User: An aspartate on a loop of my target, a ubiquitin-like domain-containing protein from Euteleosteomorpha, faces two helices of a 93-residue minibinder.

The target sequence is: MGKIYQVLVNGLKGQRITVDLCNTEEQMQKMTVLQLKEKISERLPDTAGLENIRLIFTDKALDGETTLLSSYGIQHMSVIQMVIKVPGGLLS

The starting binder is: SSHMIEQMFAKLDQMPLDDLNAQIDFLMKLIRAVARHLAHSTEGFEDQYLVMLNTYNIYKNMAKTKKQKRKLKKVKRLLKKALKKYKRVAAAQ

The predicted pose of the binder on its target:
Amino acid sequence: MGKIYQVLVNGLKGQRITVDLCNTEEQMQKMTVLQLKEKISERLPDTAGLENIRLIFTDKALDGETTLLSSYGIQHMSVIQMVIKVPGGLLS
Amino acid sequence: SSHMIEQMFAKLDQMPLDDLNAQIDFLMKLIRAVARHLAHSTEGFEDQYLVMLNTYNIYKNMAKTKKQKRKLKKVKRLLKKALKKYKRVAAAQ
Repeated sequence: MGKIYQVLVNGLKGQRITVDLCNTEEQMQKMTVLQLKEKISERLPDTAGLENIRLIFTDKALDGETTLLSSYGIQHMSVIQMVIKVPGGLLS
Repeated sequence: SSHMIEQMFAKLDQMPLDDLNAQIDFLMKLIRAVARHLAHSTEGFEDQYLVMLNTYNIYKNMAKTKKQKRKLKKVKRLLKKALKKYKRVAAAQ
């Protein structure tokens, strides 16, 4: 019985989706922020491209696209906040 | 402190969704803690605000009772107050 490593993604309109990432711990330990964004965009076909997606874990932005998810402490069933970037910042 | 607030965001992510009343109460506590911290630092507030807003919207979609809806109106007011305080403090820098 294989395990599927997943995260929960929250959007600004109160949507929550489960995103499948991989099926081994080795794959999970090697997964990058960019790969996470790619998995998310596959589930949300109307996203505005990968460069416009901002991801936040706890209260820290996932700014390094080549950075491993594990280095942020992201694990199976972690909650990820997603926002879409707009010109002029998110709160202007 | 900044470390205490970081731990509160981690706890928010770990709370089960089957006790919405406890989740709303914790979110209010978190918003107040973040707002108080603005007197010491504005660093990271924009991302913190977005997380709290996302969480509010999830709870709003789940709310069923009048009590939950009243609490969520208070959460919305606390979010607005925190954002106004942030803008005021940031403009003074």

How should I judge mutations to this binder?

Advisor: Compare each trial with the parent sequence, meaning the best design up to that point. All structures and binding outcomes here are computational estimates, and none has been measured.

User: What does isoleucine 58 to aspartate do?

Advisor: It brings a large predicted loss. Ile58, on binder helix 3, rests against target Asn10 and Gly14, while the aspartate variant has no reliable bound structure. A plausible reason is the cost of pulling a short, charged side chain away from water. The parent sequence stays.

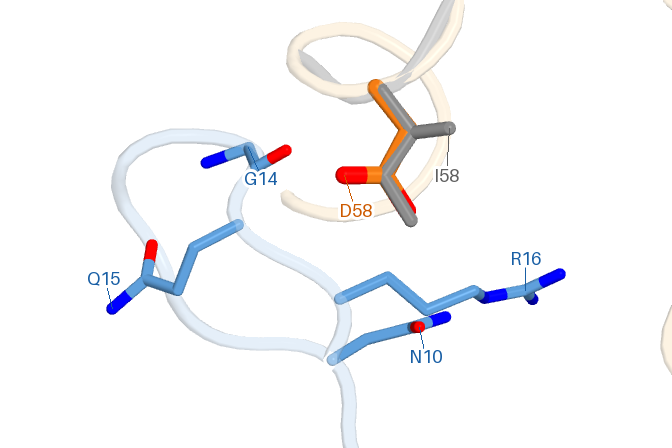
Isoleucine 58 to aspartate, laid onto the earlier design's pose, with the old side chain gray, the new one orange and target Asn10, Gly14, Gln15 and Arg16 blue. Throughout, dashed lines are the polar contacts of just the one model drawn; the text counts only contacts that most of the models share.

User: And valine 51 to leucine?

Advisor: This variant is far less likely to bind, by the model. Val51 on helix 3 fits against target Ile56 and Gln81, and with leucine the binder's placement becomes uncertain. Both residues are hydrophobic, so the trouble may be leucine's greater length or different branching.

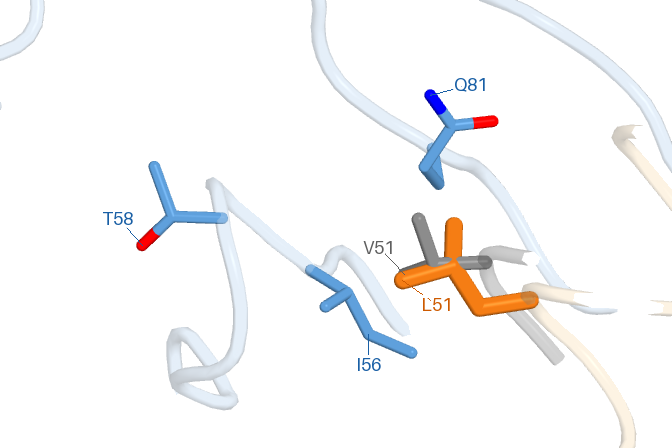
Valine 51 to leucine, with target Ile56, Thr58 and Gln81.

User: What about valine 51 to tyrosine?

Advisor: Predicted affinity decreases sharply. Again there is no dependable structure from which to read new contacts. Together, the two trials suggest that the space beside target Ile56 and Gln81 has little room for anything larger than valine, which stays.

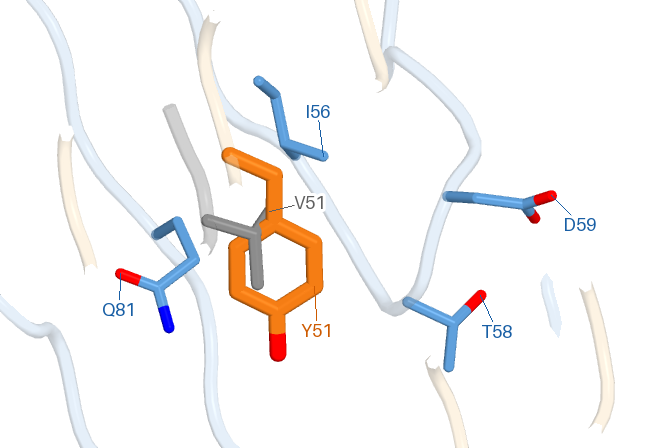
Valine 51 to tyrosine, with target Ile56, Thr58, Asp59 and Gln81.

User: How does glutamate 6 to serine fare?

Advisor: It is expected to help, and it joins the parent sequence. Glu6 on helix 1 only grazes the target's loop aspartate, Asp59, and its neighbour Lys60, whereas serine hydrogen-bonds to both. A small hydroxyl probably suits this loop better than a negative charge near another negative charge. Elsewhere, binder Leu17 meets target Arg16, binder Glu46 and Tyr49 shift from target Leu91 to Leu90, and binder Leu50 leaves Leu90.

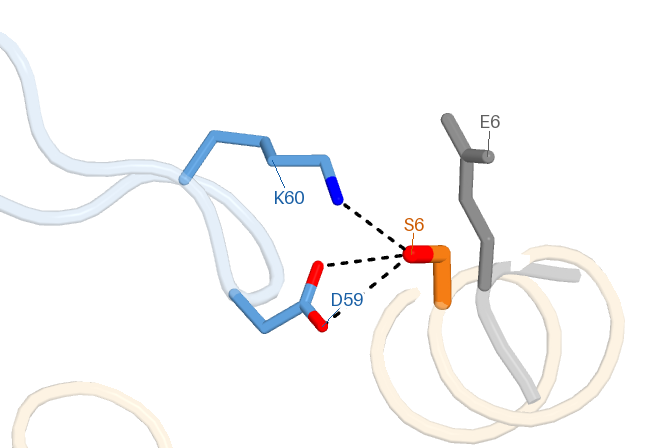
Glutamate 6 to serine, with target Asp59 and Lys60.

User: What happens with tyrosine 49 to phenylalanine?

Advisor: Predicted affinity is about the same, so tyrosine remains. Either ring, projecting from helix 3, lies against target Leu90, which suggests the hydroxyl is dispensable. Binder Asn54 and Asn61 lose hydrogen bonds to the target backbone at Asn10 and Lys13, respectively, without evident cost.

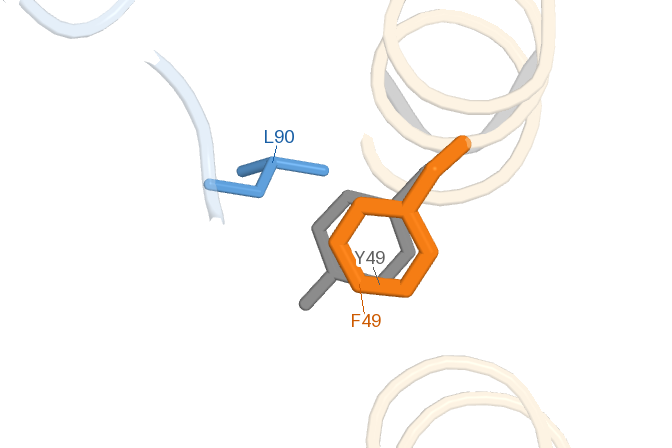
Tyrosine 49 to phenylalanine, with target Leu90.

User: And leucine 17 to aspartate?

Advisor: The prediction is essentially unchanged, and the mutation is not kept. Leu17, in a binder loop, leans on target Arg16, while aspartate finds no lasting partner despite the arginine's opposite charge. That contact seems to contribute little.

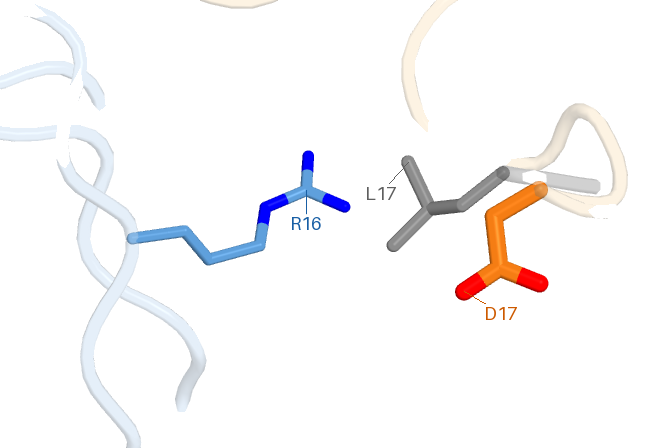
Leucine 17 to aspartate, with target Arg16.

User: What of phenylalanine 45 to leucine?

Advisor: This is a predicted gain, and it is carried forward. Both side chains on helix 3 merely brush target Leu90, so the local contacts do not explain the result. Farther along the helix, binder Ile58 picks up contact with target Gln15, perhaps through a small change in how the binder sits.

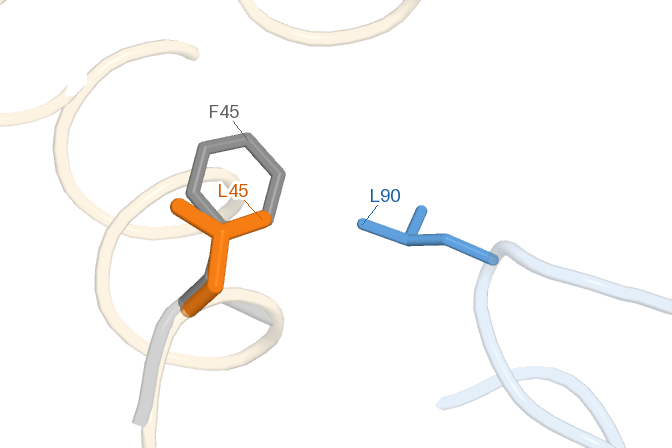
Phenylalanine 45 to leucine, with target Leu90.

User: How about tyrosine 49 to methionine?

Advisor: It is expected to hurt badly, so tyrosine stays. Methionine still touches target Leu90, and binder Leu50 now does too, while binder Ile58 loses target Arg16. These shifts hardly account for so large an effect. Since phenylalanine is tolerated, the position may need the broad, rigid face of an aromatic ring.

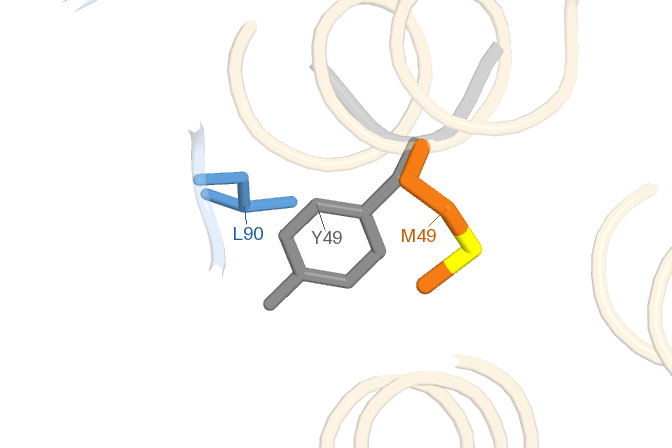
Tyrosine 49 to methionine, with target Leu90.

User: What does asparagine 61 to leucine do?

Advisor: Predicted affinity decreases, and the parent sequence stands. Asn61 on helix 3 hydrogen-bonds to the target backbone at Lys13 and Gly14. Leucine's side chain cannot do that and makes no stable contact. Binder Asn54 also loses its bonds to target Asn10 and Gln81, and binder Ile58 leaves Asn10, although binder Asp13 gains a bond to Gln81. The amide probably helps hold this end of the helix in place.

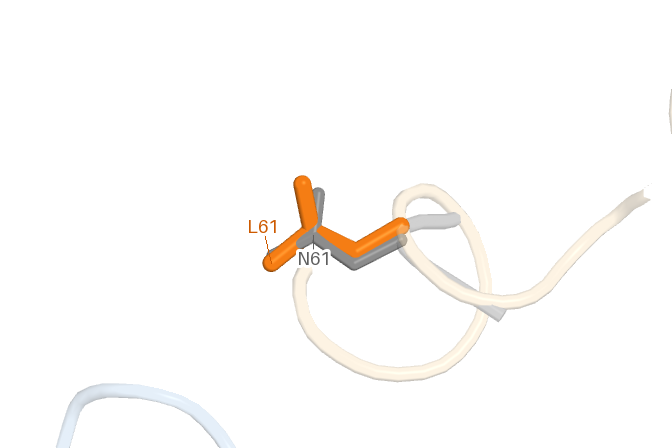
Asparagine 61 to leucine, with the old binder laid onto the new pose and no target residue near enough to draw.

User: And phenylalanine 9 to tyrosine?

Advisor: The result is a predicted loss, so phenylalanine remains. Both rings on helix 1 sit against target Thr58 and Asp59. With tyrosine, however, the hydrogen bonds from binder Ser6 to target Lys60 and from binder Gln48 to target Asp59 disappear. The added hydroxyl may disturb the polar network around this loop.

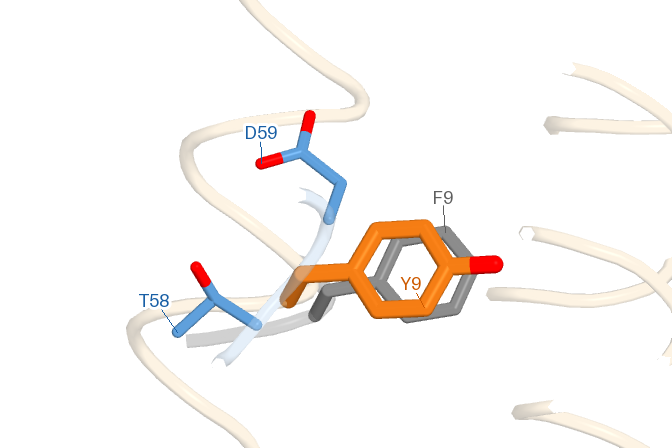
Phenylalanine 9 to tyrosine, with target Thr58 and Asp59.

User: What about leucine 50 to alanine?

Advisor: By the model, this variant is much less likely to bind, and it is dropped. Alanine on helix 3 still reaches target Val83, as leucine does, but binder Asn54 loses Val83 and binder Ile58 loses target Gln15 and Arg16. Leucine's bulk likely buries more hydrophobic surface and supports its neighbours' fit.

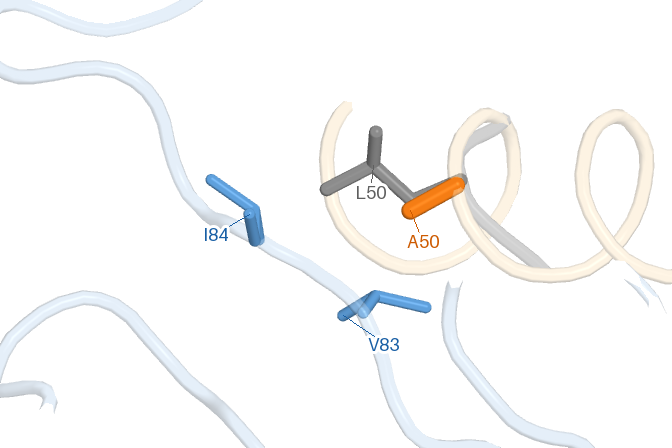
Leucine 50 to alanine, with target Val83 and Ile84.

User: How does glutamine 48 to arginine fare?

Advisor: Predicted affinity increases, and arginine enters the parent sequence. Gln48 on helix 3 lies against target Asp59 and hydrogen-bonds to it. Arginine keeps the packing and forms a salt bridge, so charge pairing is the likely benefit. Binder Asn54 also gains a hydrogen bond to the backbone of target Met82.

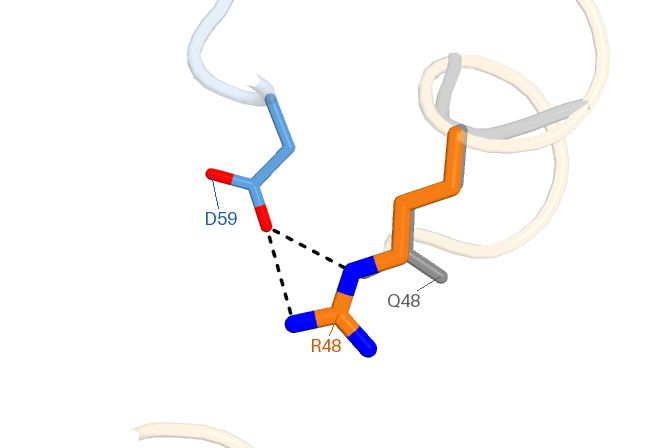
Glutamine 48 to arginine, with target Asp59.

User: What happens with asparagine 54 to leucine?

Advisor: It is expected to hurt and is not adopted. Asn54 on helix 3 touches target Val83 and hydrogen-bonds to target Gln81 and the backbone of Asn10 and Met82. Leucine instead nestles among target Asn10, Gly11, Leu12 and Gln81. Binder Glu46 also lets go of target Lys85, Gly89 and the Leu90 backbone. The new packing, including some elsewhere on target Leu91 and Ile56, apparently cannot replace the lost polar bonds.

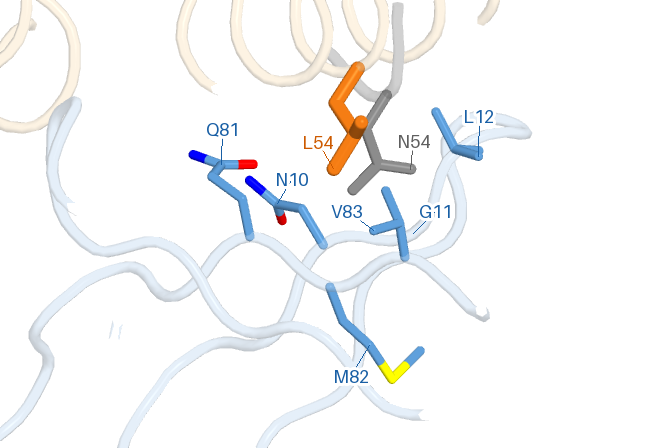
Asparagine 54 to leucine, with target Asn10, Gly11, Leu12, Gln81, Met82 and Val83.

User: And isoleucine 58 to glutamine?

Advisor: It is predicted to be neutral, so isoleucine stays. Ile58 now spans target Asn10, Gly14, Gln15 and Arg16, and glutamine trades that packing for a hydrogen bond to Asn10. A polar residue is therefore tolerated, which suggests that aspartate's large predicted loss comes from its charge or shorter reach.

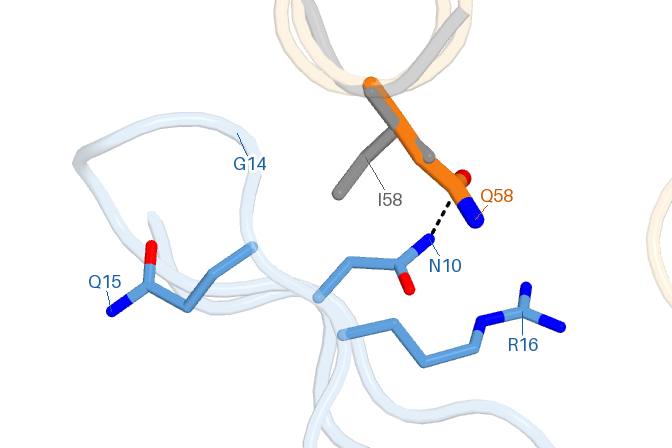
Isoleucine 58 to glutamine, with target Asn10, Gly14, Gln15 and Arg16.

User: What does aspartate 47 to serine do?

Advisor: The variant is less likely to bind, by the model, and aspartate is retained. Asp47 on helix 3 forms salt bridges with target Arg54 and Lys85 and touches Ile56. Serine keeps only the Ile56 contact. Binder Glu46 turns to target Arg54, giving up contacts with Lys85, Gly89 and the Leu90 backbone, and binder Asp13 gains hydrogen bonds to target Arg16 and Gln81. These rearrangements seem not to make up for the missing charge.

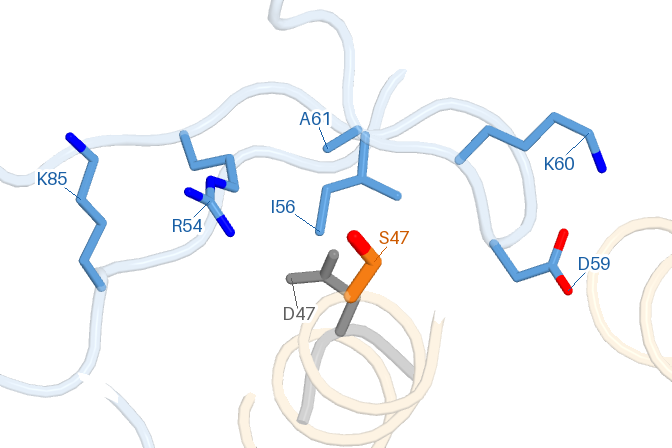
Aspartate 47 to serine, with target Arg54, Ile56, Asp59, Lys60, Ala61 and Lys85.

User: How about alanine 10 to leucine?

Advisor: Predicted affinity holds level, leaving the parent sequence as it is. Ala10 on helix 1 scarcely reaches target Thr58, and leucine settles against it. Added contact alone does not ensure a predicted gain.

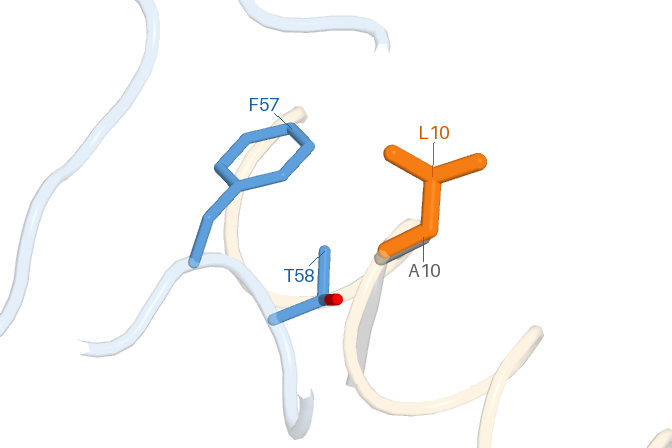
Alanine 10 to leucine, with target Phe57 and Thr58.

User: Which design ranks highest overall?

Advisor: The one combining glutamate 6 to serine, phenylalanine 45 to leucine and glutamine 48 to arginine. By the model, it is far more likely to bind than the start, and its interface is predicted with confidence.

Its sequence is: SSHMISQMFAKLDQMPLDDLNAQIDFLMKLIRAVARHLAHSTEGLEDRYLVMLNTYNIYKNMAKTKKQKRKLKKVKRLLKKALKKYKRVAAAQ

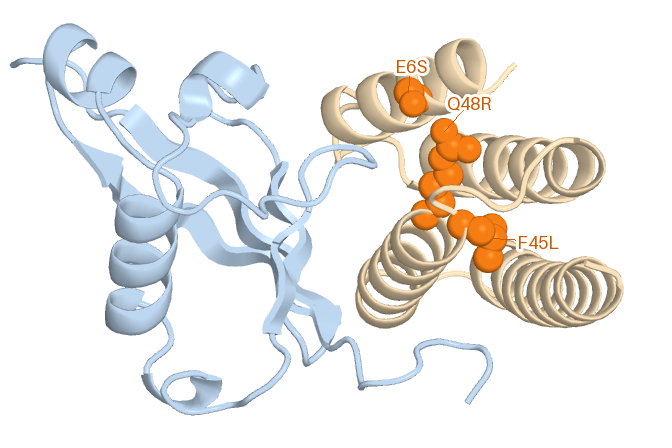
The whole final complex, with the target pale blue, the binder pale orange and the side chains that differ from the start as orange spheres.

User: What does this target want from a binder?

Advisor: The predictions favor closely fitted hydrophobic residues along binder helix 3: compact Val51 against target Ile56 and Gln81, bulkier Leu50 against target Val83, and an aromatic ring at position 49 against target Leu90. Binder helix 4 also covers target Leu90 and Leu91, though no trial tests it.

Around that core, they favor matched charges and hydrogen bonds. Binder Asp47 pairs with target Arg54 and Lys85, while binder Asn54 and Asn61 bond to the target backbone. Target Asp59 is best met by binder Arg48, Ser6 and Phe9. Leucine is preferred to phenylalanine at binder position 45 for unclear reasons, and positions 10 and 17 tolerate the mutations tried.

On the binder, the predictions argue against enlarging Val51, shrinking Leu50, removing the ring at 49 or the charge at 47, adding a hydroxyl to Phe9, replacing Asn54 or Asn61 with leucine, and placing glutamate at 6 or aspartate at 58.